A surface crowded with aspartate and glutamate is an awkward place to bind. Its carboxylates are well solvated, and a partner that covers them must repay the cost of displacing water. That was the problem posed by this site on a Campylobacter DNA-binding protein, of which the sequence here may be one domain. The binder was a helical miniprotein of 63 residues.

Target sequence: MKISFAKIANNQMPFELNSDGVNFNGELKRVTQNLVSCKGKIVGEIAHNCDRCGEDINLRLNEDINLILSDGIYKDKEENLDDVVEFFDGFVNLEEVLTSEIEAFKSDYFYCDKCKNL

Starting binder: NKKIYEFYEKKFDSYYNFLVKNGKKEEAEKLRKKLKKAEKKGDKKVIRKVFRILFLMVYRLLQ

Predicted complex (target, then binder):
């Protein structure tokens, strides 16, 4: 799902994306000429492996996201700027946002029920 | 918390090697510094953000 930066106005623009048992819903809202606010929620279940034994597990997602989407290079970077996603083709790609948030969620450690009790 | 520190560093290194191979060493080193700083503070939110940025760079290179 790609949305043109030029079409995002100052009022809230709702979106919803469903992918492989995960729902990403929220709103886009223009903040400045090149910046759009993305506020939403990622809900669902994803496949993962126990970080101790490698057994197949499912992770439950119920994550709030609050990102700034930049049309081009984000110039005013500070420590909190790590919540910025830059795009360079004039479009917001919500599938990239969803995929990157899911992989970020998976970067922590998760254990199966057996490994939790050790 | 040395065990948790080693866990994140190990995951980072798999992405790091790919970024270096694809000419993104400077960007990867910047992220490594941010990761080490966040680990020292125990700041899981920043750690997660570092991995989001790291993954997105890798993902875009694979396209």

All structures and binding outcomes were computed, and none was measured. Each variant was made from the baseline, the best design up to that point, and compared with it.

## Variant 1

Tyr8Ile, Ile53Tyr and Leu56Phe were made together. In binder helix 1, Tyr8 had hydrogen-bonded to target Asp108. In helix 3, Leu56 had rested against target Glu96 and Ser100, while Ile53 had no consistent partner.

The binder was predicted to hold the target far more loosely than the baseline did. No reliable binding mode emerged, so contacts could not show which substitution was responsible.

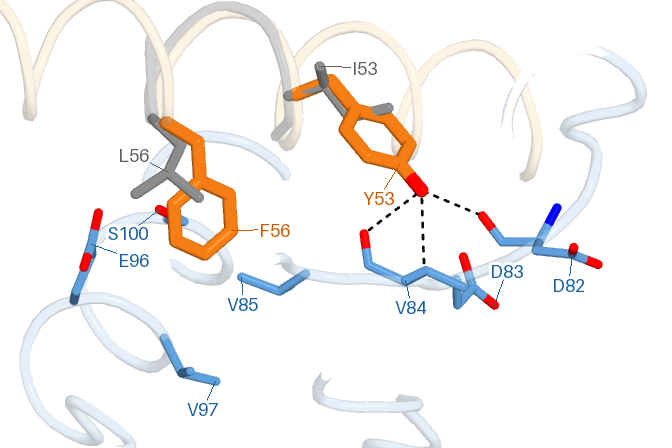
Leu56Phe and Ile53Tyr near target Asp83, Val85, Glu96 and Ser100, with old side chains gray, new ones orange and target residues blue. These views use one predicted model apiece and draw its polar contacts as dashes; the text follows the consensus of the predictions, so the two can differ.

## Variant 2

This variant combined Tyr15Phe, Arg52Leu and Phe55Leu. Binder Arg52 had formed salt bridges with target Asp83 and Glu101, and Phe55 had covered target Thr99, Ser100 and Glu103. Tyr15 had made no lasting contact.

Predicted binding worsened greatly, and the binder could not be placed with confidence. Losing the salt bridges was one plausible cause, though the substitutions could not be separated.

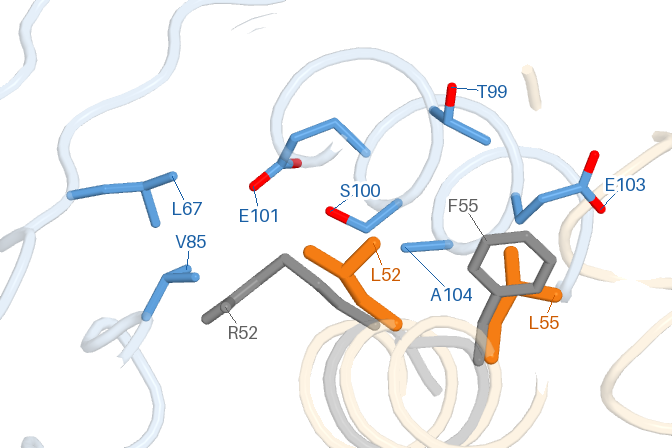
Arg52Leu and Phe55Leu, laid onto the baseline's pose, near target Ser100, Glu101 and Glu103.

## Variant 3

Arg60Tyr replaced a helix 3 arginine that had paired with target Glu96 and hydrogen-bonded to the backbone of target Glu86.

The computed verdict was unfavorable. Tyrosine hydrogen-bonded to target Glu96, but the salt bridge and backbone bond were gone. A neutral hydroxyl was probably a poor replacement for a charged group able to serve both partners.

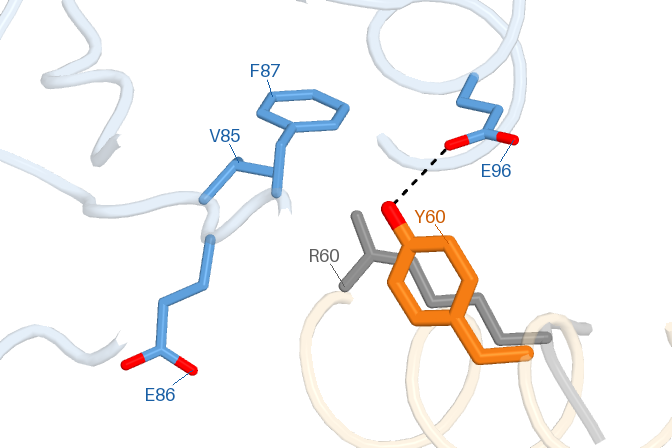
Arg60Tyr beside target Glu86 and Glu96.

## Variant 4

Lys34Phe changed a helix 2 residue that had lacked any steady contact with the target.

The modelled interface was plausibly far more stable, and this variant became the baseline. Phe34 lay against the target loop at Glu79, Asn80 and Leu81. Binder Leu31 now also touched target Leu81, and binder Lys49 hydrogen-bonded to that residue's backbone. The ring likely gave the loop a nonpolar surface to settle on, widening the interface.

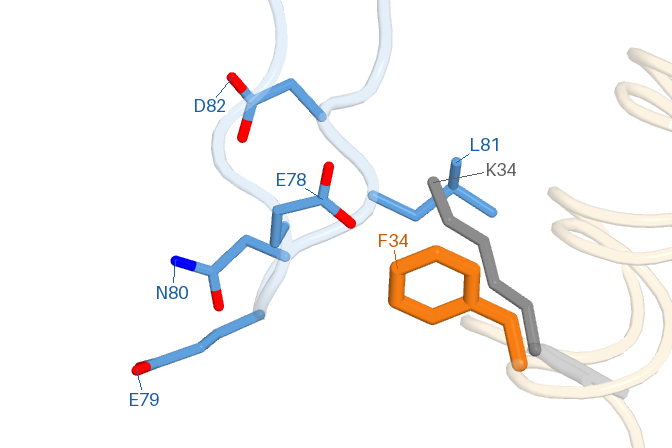
Lys34Phe beside target Glu79, Asn80 and Leu81.

## Variant 5

Phe7Ile removed a helix 1 ring that had contacted target Asp51, Asp108 and Tyr109.

The complex was predicted to form less readily. Ile7 kept target Asp51 and Tyr109 and exchanged Asp108 for Tyr111, while binder Lys11 gained a salt bridge to target Asp51. These contacts did not readily explain the decline.

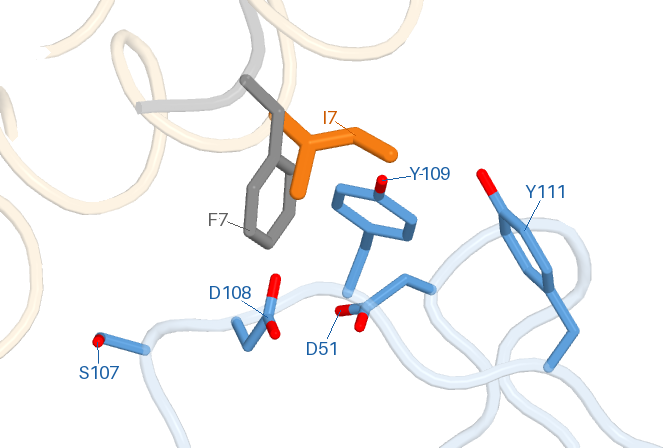
Phe7Ile among target Asp51, Asp108, Tyr109 and Tyr111.

## Variant 6

Lys11Glu, Lys30Asn and Lys49Tyr altered a lysine in each helix. Lys11 had bonded to the backbone of target Lys106 and touched Ser107, and Lys30 had grazed target Asp76. Lys49 had bonded to the backbone of target Leu81 and lain against Leu81 and Asp83.

The binder's expected grip was far looser than the baseline's, with no dependable pose. Shedding so much positive charge may have weakened attraction to the acidic surface.

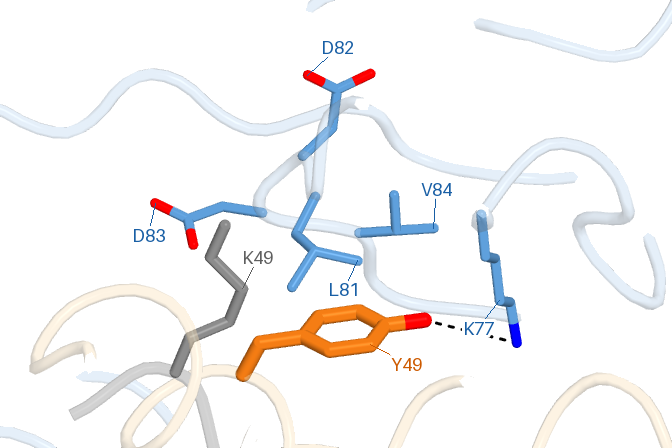
Lys49Tyr near target Leu81, Asp82 and Asp83.

## Variant 7

Tyr8Ile was now made alone, replacing the tyrosine that had hydrogen-bonded to target Asp108.

The consequence was weaker predicted binding. Ile8 leaned on target Tyr109, and binder Lys11 lost touch with target Ser107. Nonpolar contact apparently did not make up for the missing hydrogen bond.

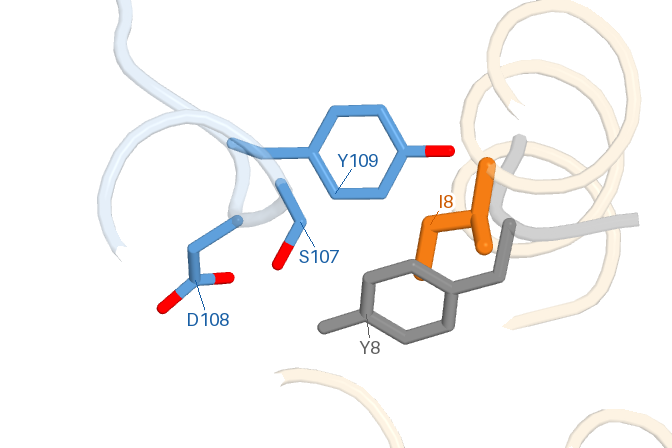
Tyr8Ile beside target Ser107, Asp108 and Tyr109.

## Variant 8

Arg52Ala truncated the binder arginine that had bridged target Asp83 and Glu101 and, in this baseline, bonded to the backbone of target Val84.

The prediction was unfavorable. Alanine only brushed target Ser100, Glu101 and Ala104, and binder Phe55 lost target Thr99 and Ser100. Although binder Lys49 took up a salt bridge with target Asp83, the arginine seemed better able to tie the target's loop and helix together.

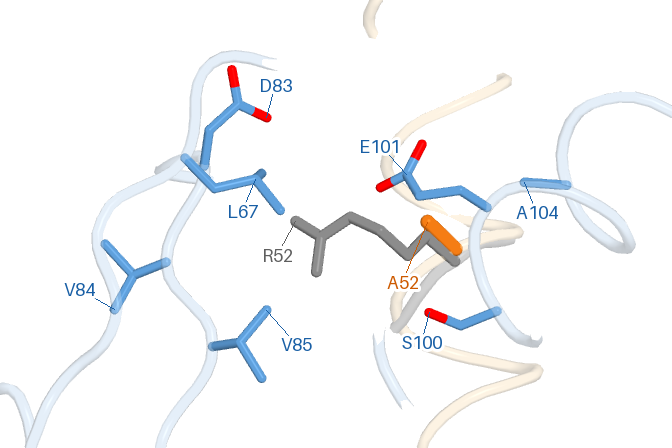
Arg52Ala facing target Asp83, Val84 and Glu101.

## Variant 9

Arg60Ala cut back the side chain that had engaged target Glu96 and the backbone of Glu86.

In the model, the interface appeared far less stable. Ala60 made no persistent contact. As with tyrosine at this position, the result suggested a need for a long, positively charged hydrogen-bond donor.

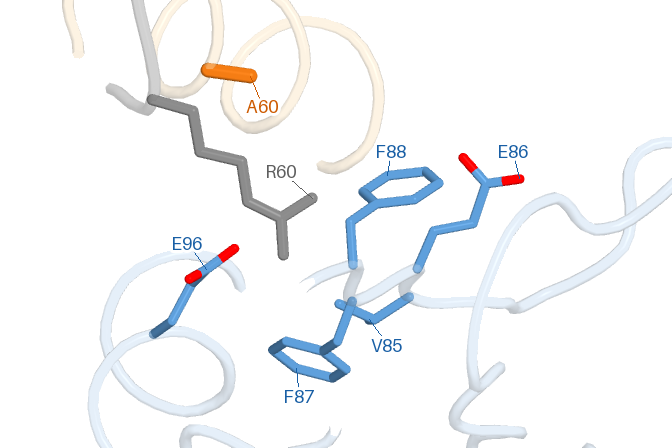
Arg60Ala near target Glu86, Phe87 and Glu96.

## Variant 10

Lys11Asn, Lys49Asn and Arg60Leu replaced residues that had bonded to the target backbone at Lys106, Leu81 and Glu86, respectively. Arg60 had also paired with target Glu96.

The complex was expected to form far less readily, and no trustworthy pose was found. Neutralizing several polar anchors at once was the likely cause, with each one's share unknown.

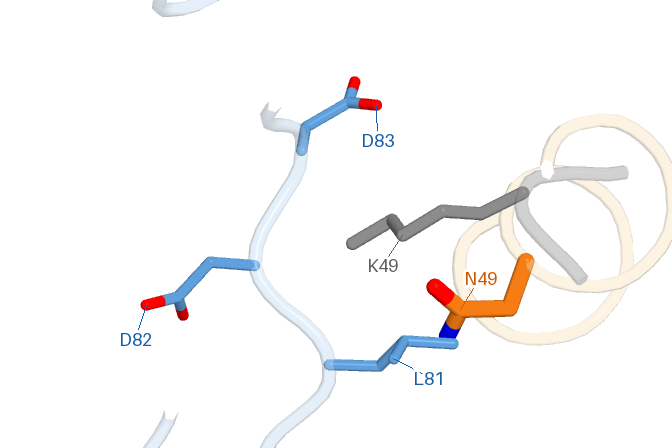
Lys49Asn, laid onto the baseline's pose, near target Leu81, Asp82 and Asp83.

## Variant 11

Phe7Arg, Lys11Thr and Arg60Lys came together. Phe7 had touched target Asp51, Asp108 and Tyr109; Lys11, target Lys106 and Ser107; and Arg60, target Glu86 and Glu96.

The binder was computed to hold on far more loosely. Arg7 formed a salt bridge with target Asp51, Lys60 preserved the arginine's interactions, and Thr11 had no stable partner. Losing the ring at position 7 or the reach at 11 may have outweighed the new ion pair, though a cost from Lys60 could not be excluded.

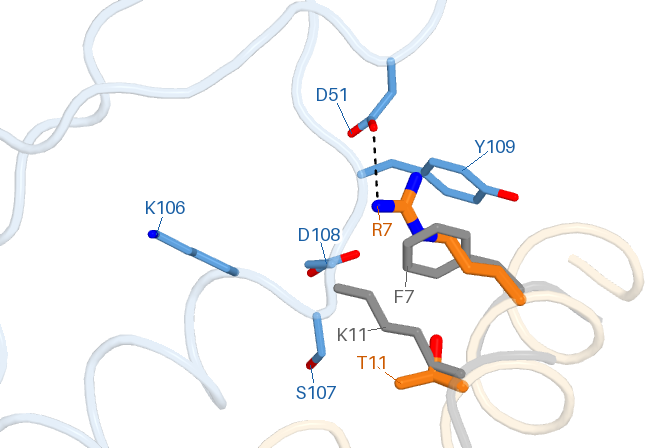
Phe7Arg and Lys11Thr near target Asp51, Lys106 and Tyr109.

## Variant 12

Lys11Glu alone reversed the charge of the residue that had met the backbone of target Lys106 and rested on Ser107.

Modelled binding worsened. Glu11 found no regular partner, binder Phe7 lost target Asp51, and binder Tyr8 lost its hydrogen bond to target Asp108. A carboxylate cannot donate a hydrogen bond to a backbone carbonyl, and nearby aspartates probably repelled it.

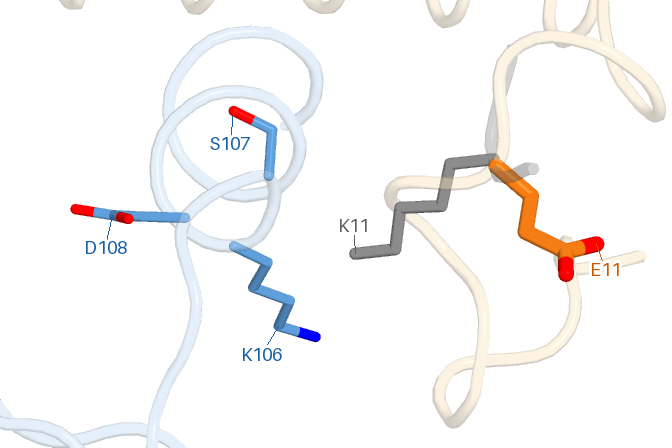
Lys11Glu beside target Lys106, Ser107 and Asp108.

## Variant 13

Lys49Gly, Val50Glu and Leu56Met all fell in helix 3. Lys49 had engaged target Leu81 and Asp83, Val50 had just reached target Leu81, and Leu56 had contacted target Glu96 and Ser100.

The computed call was strongly unfavorable, and the binder's placement was uncertain. Glycine may have destabilized the helix, and glutamate added negative charge near an acidic loop, but no individual effect was isolated.

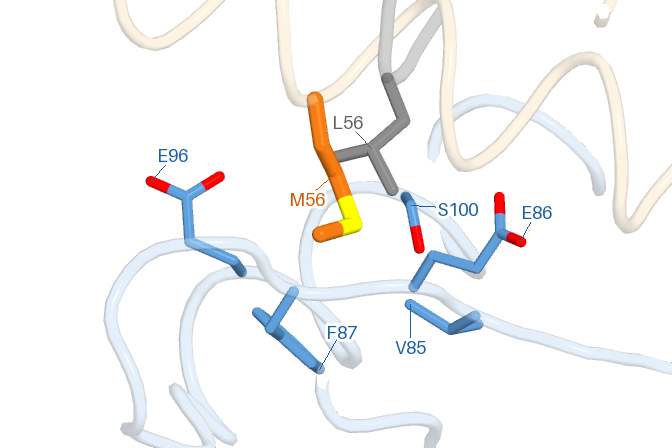
Leu56Met near target Val85, Glu96 and Ser100.

## Variant 14

Phe34Tyr added a hydroxyl to the ring that had lain against target Glu79, Asn80 and Leu81.

The predicted interface was about as stable as before, and the baseline kept Phe34. Tyr34 retained target Asn80 and Leu81 but not Glu79, suggesting that the shared aromatic ring mattered most.

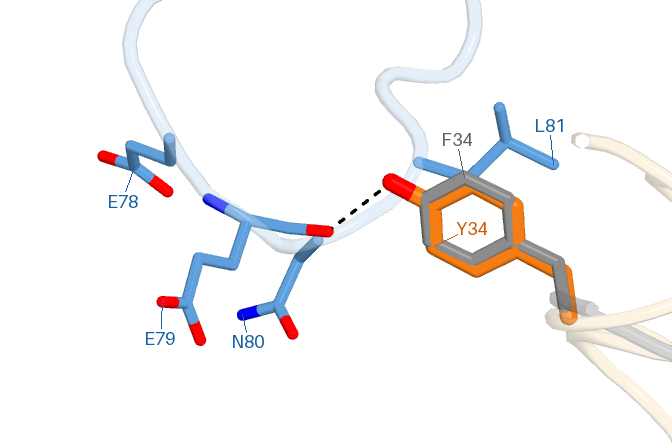
Phe34Tyr beside target Glu79, Asn80 and Leu81.

## Variant 15

Arg48Lys changed a helix 3 residue that had formed a salt bridge with target Glu63 and lain across Ala104 and Phe105.

By prediction, the complex formed less readily. Lys48 kept the salt bridge and the contact with target Ala104 but lost Phe105. Charge alone seemed insufficient, perhaps because arginine's flat guanidinium group also offers a packing surface.

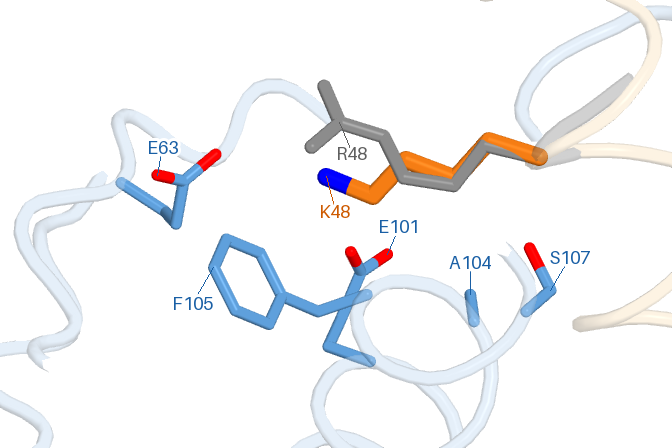
Arg48Lys among target Glu63, Ala104 and Phe105.

## Variant 16

This variant combined Lys3Glu, Phe7Ile and Lys30Arg. In helix 1, Lys3 had sat near the like-charged Arg52 of the target, and Phe7 had contacted target Asp51, Asp108 and Tyr109. In helix 2, Lys30 had scarcely reached target Asp76.

The binder was predicted to hold on more tightly, and all three substitutions entered the baseline. Glu3 formed a salt bridge with target Arg52, while Arg30 paired with target Asp76 and bonded to the backbone of Asn80. Ile7 met target Asp51, Tyr109 and Tyr111, and binder Lys11 again paired with target Asp51. Since Phe7Ile alone had been unfavorable, the gain probably came from Glu3, Arg30 or both.

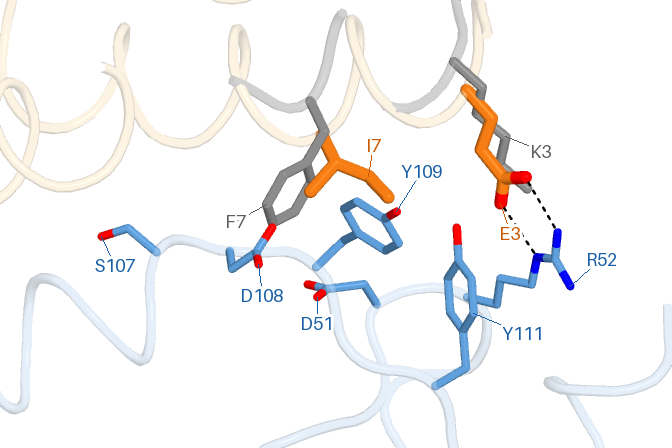
Phe7Ile and Lys3Glu near target Asp51, Arg52, Tyr109 and Tyr111.

## Variant 17

Glu9Gln, Lys49Ile and Leu56Ile were made together. Glu9, in helix 1, had no regular target partner. Lys49 had engaged target Leu81 and Asp83, and Leu56 had touched target Val85, Glu96 and Ser100.

Predicted binding held about level, and the baseline was kept. Gln9 remained unengaged, Ile56 lost target Glu96, and Ile49 gave up the backbone hydrogen bond but lay along target Leu81, Asp82 and Asp83. That packing may have offset the losses.

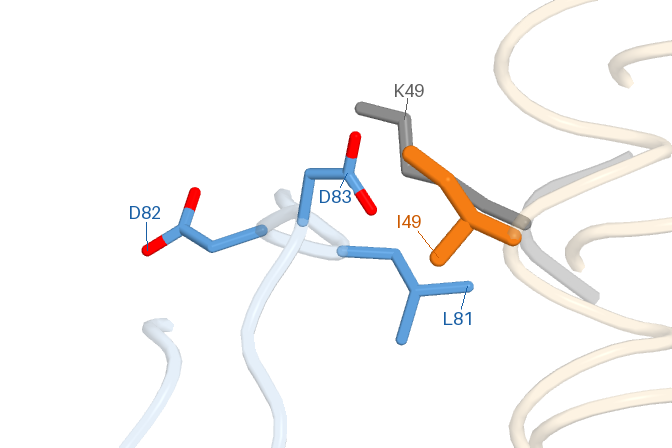
Lys49Ile beside target Leu81, Asp82 and Asp83.

## What the predictions favored

The best design was variant 16, carrying Lys3Glu, Phe7Ile, Lys30Arg and Lys34Phe. It was predicted to bind far better than the starting design, with a confidently modelled interface.

Final binder: NKEIYEIYEKKFDSYYNFLVKNGKKEEAERLRKFLKKAEKKGDKKVIRKVFRILFLMVYRLLQ

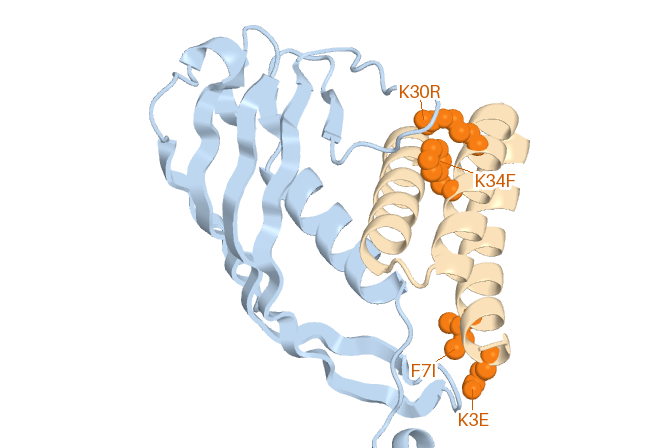
The whole final complex, with the target pale blue, the binder pale orange and the side chains that differ from the start as orange spheres.

The predictions favored arginines along binder helix 3: position 48 for target Glu63 and Phe105, 52 for target Asp83 and Glu101, and 60 for target Glu96 and the Glu86 backbone. Between them, binder Phe55 and Leu56 covered the target helix, although neither was tested alone. In helix 1, the preference was for hydrogen-bond donors, with Tyr8 reaching target Asp108 and Lys11 the neighboring backbone.

The clearest single gain came from an aromatic ring at binder position 34, against the target's Leu81 loop, where phenylalanine and tyrosine served about equally. Locally matched charges, Glu3 opposite target Arg52 and Arg30 opposite target Asp76, were favored as part of a combination. The predictions argued against shortening or neutralizing the helix 3 arginines, placing an acid at position 11, replacing the ring at 7 or 8 with isoleucine as a lone change, and removing several positive anchors at once.